Side-chain substitutions in a minibinder against an HK97 gp10 family phage protein

The target is an HK97 gp10 family phage protein from Bacillus, or possibly one domain of it. Its site is largely helical, with hydrophobic side chains bordered by charged ones.

Target sequence: MNNEEFEKEFDFLIEDPVFQQLEQTLAKQEVKDAEIKPMWIPVVAAALRVLISKVGRSGMKKGWAIARPHVQKALKAPSKYKIDGPGGGGRIIQVRLKSTGKPIFRLDYYPVKSGGSYKLHYHVPPNMKKHHIIF

The starting design is a helical minibinder of 93 residues: SEEEMEELEEELRREAERLNEAWAESEDDEEMSRLFVRFFRRVARLAREGRISRRGFFDMMILLILDMLGLPAEYLEEFLEVFREEIRILREM

Predicted complex (target, then binder):
Amino acid sequence: MNNEEFEKEFDFLIEDPVFQQLEQTLAKQEVKDAEIKPMWIPVVAAALRVLISKVGRSGMKKGWAIARPHVQKALKAPSKYKIDGPGGGGRIIQVRLKSTGKPIFRLDYYPVKSGGSYKLHYHVPPNMKKHHIIF
Amino acid sequence: SEEEMEELEEELRREAERLNEAWAESEDDEEMSRLFVRFFRRVARLAREGRISRRGFFDMMILLILDMLGLPAEYLEEFLEVFREEIRILREM
Repeated sequence: MNNEEFEKEFDFLIEDPVFQQLEQTLAKQEVKDAEIKPMWIPVVAAALRVLISKVGRSGMKKGWAIARPHVQKALKAPSKYKIDGPGGGGRIIQVRLKSTGKPIFRLDYYPVKSGGSYKLHYHVPPNMKKHHIIF
Repeated sequence: SEEEMEELEEELRREAERLNEAWAESEDDEEMSRLFVRFFRRVARLAREGRISRRGFFDMMILLILDMLGLPAEYLEEFLEVFREEIRILREM
């Protein structure tokens, strides 16, 4: 299943007016942050689907418990942060500063040693090269 | 008071963290869905009573939706029905 097919499975969330109503409720003070469609849902859904396919539902829950605070941080400040879905190098999901393009969080499923087994790991500042192993 | 609101919002954040940890270890999606719905109803009630801020309510909603995206779609659909009803009530206040 490719990302477009996976995102379509969650279209009912994108089209749900409850997110629009929630954004409108808050937007009286933050008009620039009010969006008619929450574009982050397809990206997050794709990341979760890929994670489930790679490490199973139980492994996805463990990885997501770690990723969730960083994703929430990005959603609370969409003018400052961008969320990237699955990509190269085993990337599951990533949060970047829009101003610099530099990541502040990345979740990967990839070997940390040449020839080694795949590991679910994450990266955070100040040393984005350090692998924090989940399993 | 503002102090009481801040204390309650912090309590809710701690409870949300405990739910996230339980969700990460649980194999029982139906039980987790019930716990998320119960927590959401409590958060929504506190928002209707003015005991937490609108921003605090929105922050909690984001956390819950992020966890609910990992459950089978039928539980997410049920959660959204509860969510719509609570948001409708809040808008009429």

All structures and effects on binding described here come from computation, not experiment. Each round makes substitutions in the parent sequence, the best binder design so far, and is judged against it.

The first round introduces Leu80Lys/Phe83His in the fourth helix, where Leu80 rests on target Phe12 and Leu13, and Phe83 on target Val18. The variant is a far poorer predicted binder and is discarded. It has no reliable modelled placement, plausibly because polar side chains now face a hydrophobic surface.

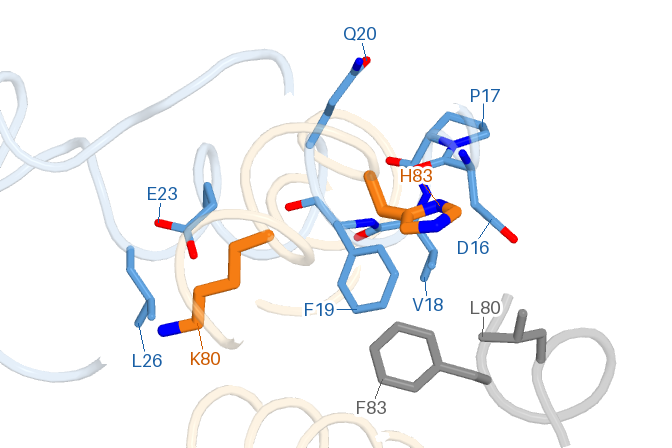
Leu80Lys/Phe83His overlaid on the parent pose near target Val18 and Phe19, with old side chains gray, new ones orange and target residues blue. Each close-up shows one of several predicted models, with close polar atoms joined by dashes; only those that persist from model to model count as bonds in the text.

Leu66Glu/Phe83Ile again alters the residue on target Val18, along with Leu66, which lies in the third helix among target Trp64, Arg68, Val71, Gln72 and Leu75. This too gives a far poorer predicted binder, whose position is uncertain. Burying a carboxylate in a largely nonpolar pocket is probably costly, although Ile83 may contribute.

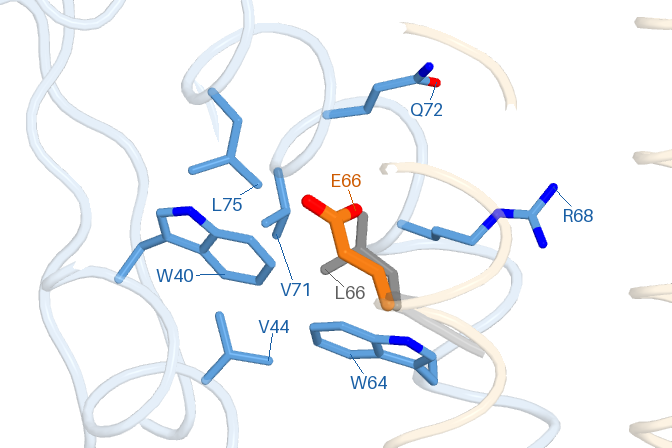
Leu66Glu overlaid on the parent pose among target Trp64, Val71 and Leu75.

Leu63Ser/Leu66Phe changes the same pocket residue and nearby Leu63, which leans on target Arg68 and Gln72. The result is a poorer predicted binder. Ser63 hydrogen-bonds to target Arg68 and Phe66 reaches target Trp40 and Val44, but backbone hydrogen bonds from binder residues 66 and 70 to target Trp64 and Arg57 disappear. The ring may be displacing the end of its helix.

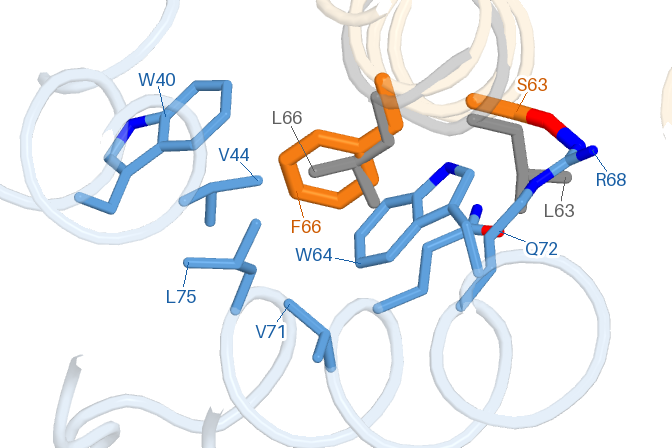
Leu63Ser/Leu66Phe with target Trp40, Trp64 and Arg68.

Met61Leu/Leu69Ala also falls in the third helix. Met61 has no persistent partner, whereas Leu69 sits against target Phe10 and Val44. A far poorer predicted binder results, and the starting design remains the parent. No dependable pose emerges, perhaps because alanine is too short to fill the space leucine vacates.

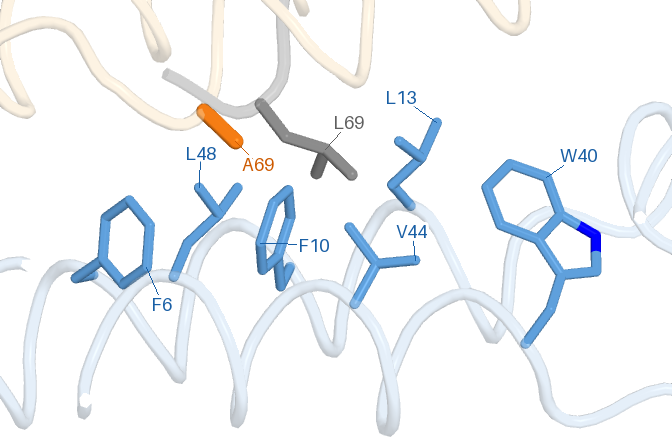
Leu69Ala near target Phe10, Val44 and Leu48.

Asn20Glu replaces a first-helix residue lying against target Ala65 and Arg68. The variant is an essentially equal predicted binder and is not adopted. Glu20 forms a salt bridge with target Arg68 while binder Leu63 loses contact with that arginine, so one interaction may simply offset the other.

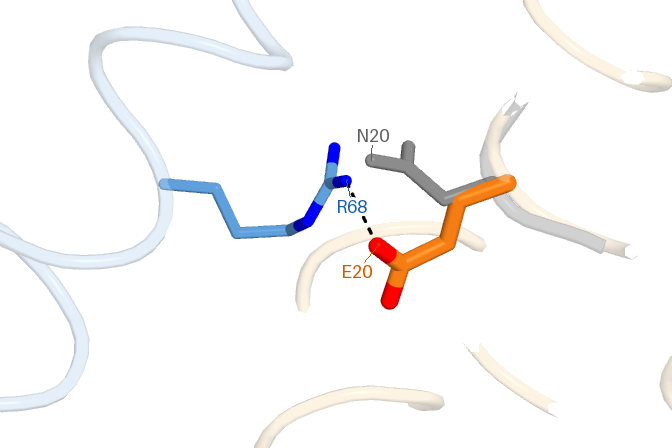
Asn20Glu beside target Arg68, with the parent overlaid on the new pose.

Met61Leu/Arg91His pairs the unengaged Met61 with Arg91, which meets target Gln21 from the end of the fourth helix. This is a better predicted binder and becomes the parent sequence. Leu61 settles against target Leu22, while His91 only grazes target Thr25. The added hydrophobic contact is a plausible cause, though neither substitution is tested alone.

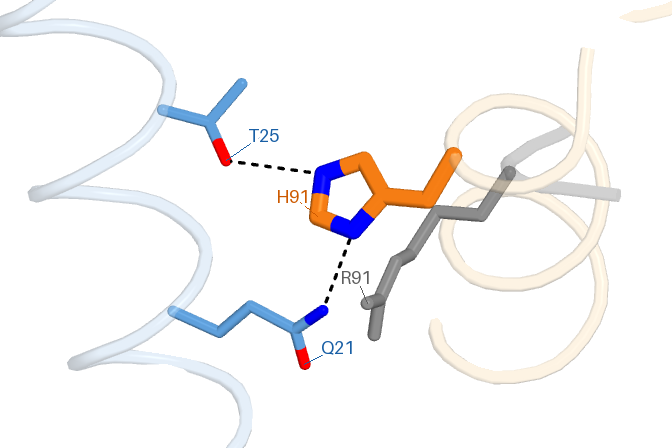
Arg91His with target Gln21 and Thr25.

In Arg54Ser/Leu66Tyr, the outgoing arginine brushes target Thr25 and Gln29, and the leucine occupies its pocket, now including target Val44. The pair makes a far poorer predicted binder and is dropped. The model cannot place it with confidence. Tyrosine's bulk and hydroxyl may suit the pocket badly, but Ser54 cannot be excluded.

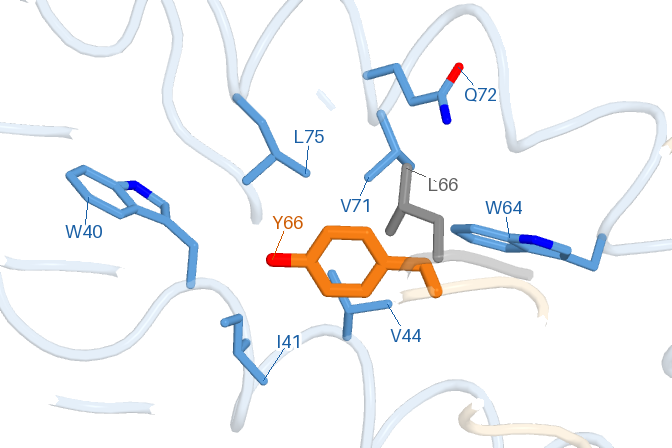
Leu66Tyr among target Trp40, Val44, Trp64 and Leu75.

Arg13Met/Asp29Glu concerns two charged residues: Arg13 in the first helix lies near the like charge of target Lys76, and Asp29 in the second forms a salt bridge with target Lys61. The variant is a poorer predicted binder. Met13 skims target Gln72, Glu29 pairs with target Arg57 instead, and binder Phe58 replaces Ile65 against target Leu22. Any relief of repulsion seems insufficient to pay for this rearrangement.

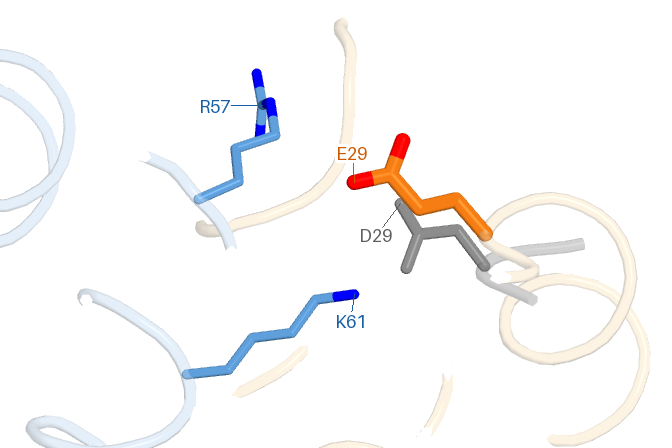
Asp29Glu with target Arg57 and Lys61.

Leu69Met acts alone on the leucine touching target Val44, and yields a poorer predicted binder. Methionine reaches target Ile41 and Ala45 as well, but binder Arg55 comes close to the like-charged target Lys76. That repulsion, or the cost of ordering a flexible side chain, may outweigh the wider contact.

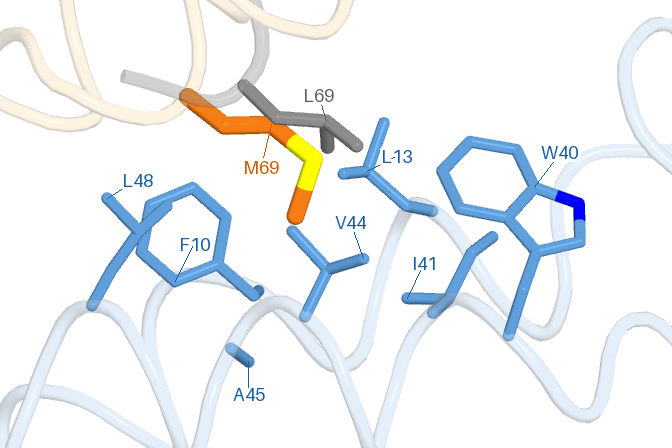
Leu69Met against target Ile41, Val44 and Ala45.

Leu66Phe is next examined by itself, replacing the leucine held by target Val44, Arg68, Val71, Gln72 and Leu75. A poorer predicted binder results, leaving the parent unchanged. The ring turns toward target Trp40 and Trp64, giving up Arg68, Val71, Gln72 and the backbone hydrogen bond to Trp64. Binder Ile65 and Asp67 also lose packing. Together with the glutamate and tyrosine variants, this suggests that the pocket selects for shape as well as hydrophobicity.

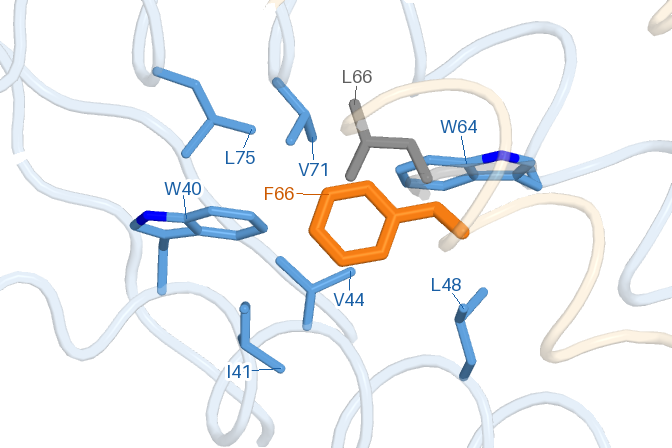
Leu66Phe among target Trp40, Val44, Trp64 and Leu75.

Leu63Ser/Leu71Met alters the leucine on target Arg68 and Gln72, and a loop leucine whose backbone hydrogen-bonds to target Arg57. The variant is a better predicted binder, and both substitutions are kept. The pose shifts: Ser63 hydrogen-bonds to target Arg68, including through backbone atoms, and the backbones of binder Met71 and Trp23 bond to target Arg49 and Lys61, respectively. These polar links may favor the new seating, but credit cannot be divided. Serine's earlier setback may have come from its partner, Phe66.

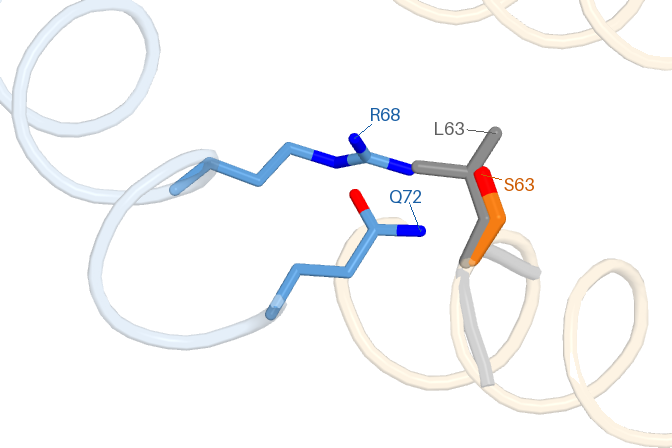
Leu63Ser near target Arg68 and Gln72, with the parent overlaid on the new pose.

Trp23Phe shrinks a first-helix ring that spans target Met60, Lys61 and Trp64. It gives a better predicted binder and is carried forward. Phe23 retains only target Lys61, and binder Leu66 leaves target Arg68, while binder Asn20 gains a hydrogen bond to that arginine. The smaller ring possibly lets the helix sit more comfortably.

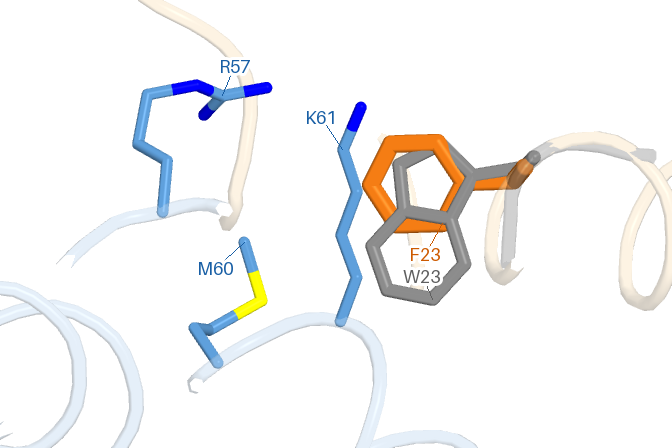
Trp23Phe near target Met60 and Lys61, with the parent overlaid on the new pose.

Leu61Val/Ser63Gln replaces Leu61, now only lightly touching target Leu26, and the serine bonded to target Arg68. The variant is a far poorer predicted binder and is set aside. Val61 finds no lasting partner, and Gln63 lies against target Arg68 without the hydrogen bonds. Losing those bonds may be responsible, as may valine's shorter reach and weaker helix preference.

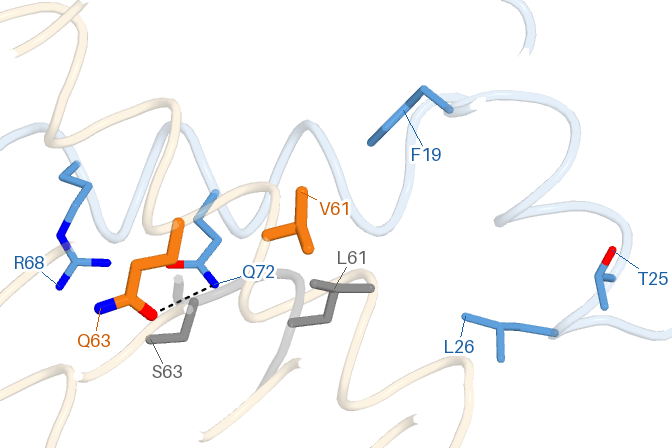
Leu61Val/Ser63Gln with target Phe19, Leu26 and Arg68.

Met71Phe/His91Arg changes the loop residue whose backbone bonds to target Arg49 and the histidine grazing target Thr25. The outcome is a poorer predicted binder, so the parent stands. Phe71 and Arg91 make only glancing contact with target Arg57 and Gln21, respectively. The loop's hydrogen bond is gone and binder Leu80 leaves target Phe19, either of which could explain the decline.

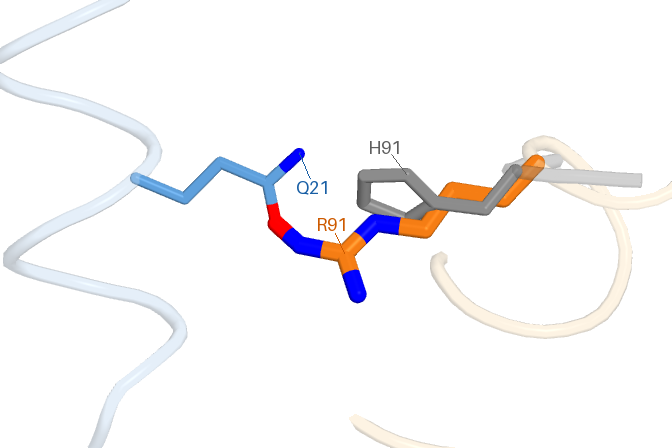
His91Arg beside target Gln21, with the parent overlaid on the new pose.

Leu76Ile/His91Arg combines the same replacement of the histidine near target Thr25 with a change at Leu76, which rests on target Leu13 from the fourth helix. This better predicted binder becomes the parent sequence. The pose moves again, bringing Ile76 onto target Leu26 and Arg91 onto target Ile14, while binder Phe23 and Leu66 gain target Met60 and Arg68, respectively. The benefit probably reflects this broad repacking, since Arg91 has appeared with both outcomes.

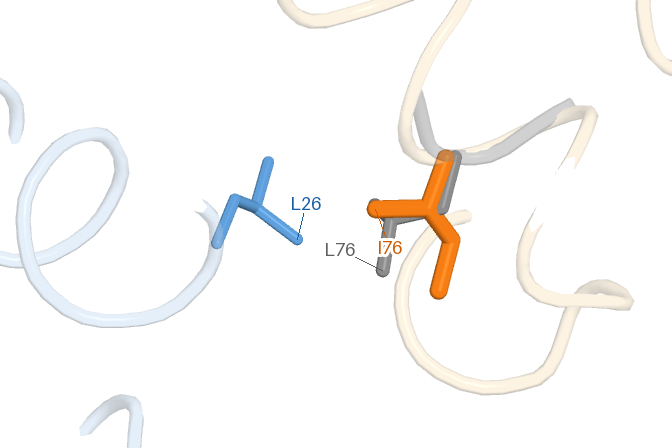
Leu76Ile beside target Leu26, with the parent overlaid on the new pose.

Phe23Gln/Leu90Ile replaces the ring on target Met60 and Lys61 and a fourth-helix leucine on target Phe6 and Phe10. The variant is a poorer predicted binder and is not retained. Gln23 scarcely reaches target Lys61, Ile90 has no stable contact, and binder Asn20 loses its hydrogen bond to target Arg68. Both substitutions appear to give up useful hydrophobic packing.

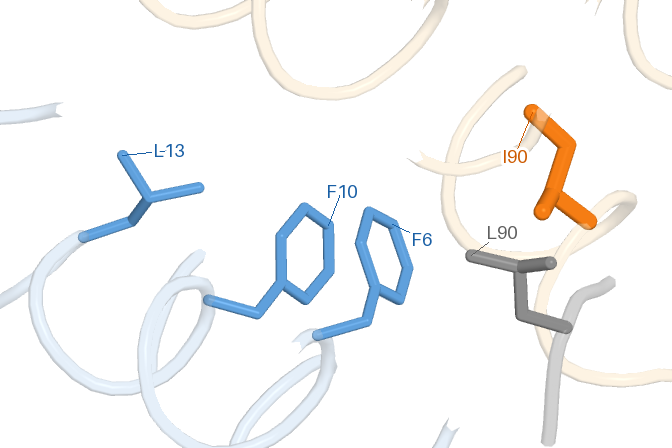
Leu90Ile near target Phe6, Phe10 and Leu13.

The best design overall carries Trp23Phe/Met61Leu/Leu63Ser/Leu71Met/Leu76Ile, with position 91 back to arginine. It is a far better predicted binder than the starting design, and its interface is modelled with confidence.

Final sequence: SEEEMEELEEELRREAERLNEAFAESEDDEEMSRLFVRFFRRVARLAREGRISRRGFFDMLISLILDMLGMPAEYIEEFLEVFREEIRILREM

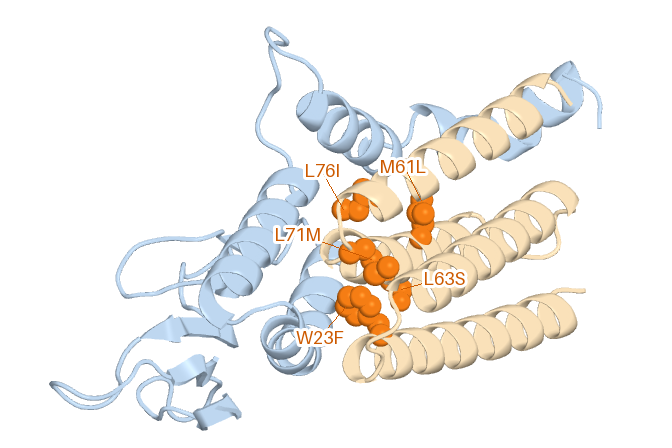
The final complex, with the target pale blue, the binder pale orange and side chains that differ from the start as orange spheres.

The predictions favor a hydrophobic interface built from side chains of closely matched size. Binder position 66 prefers leucine against target Val44, Arg68, Gln72 and Leu75, as does position 69 against target Ile41 and Val44. Binder Leu61, Ile76, Leu80 and Phe83 cover target Phe19, Leu22 and Leu26, and binder Leu90 meets target Phe6 and Phe10. At position 23, phenylalanine is favored over tryptophan beside target Met60 and Lys61. Around this core, the better models place small polar residues, Asn20 and Ser63, near target Arg68, and keep Asp29 paired with target Lys61. Evidence for Leu61, Ser63, Met71 and Ile76 comes only from paired substitutions.

The predictions argue against aromatic rings at binder position 66 and methionine at 69. Less directly, they disfavor charge at 66 or 80, alanine at 69, and glutamine at 23 or 63. An added salt bridge or wider contact does not by itself improve predicted binding, so each substitution is best judged by what the whole interface retains.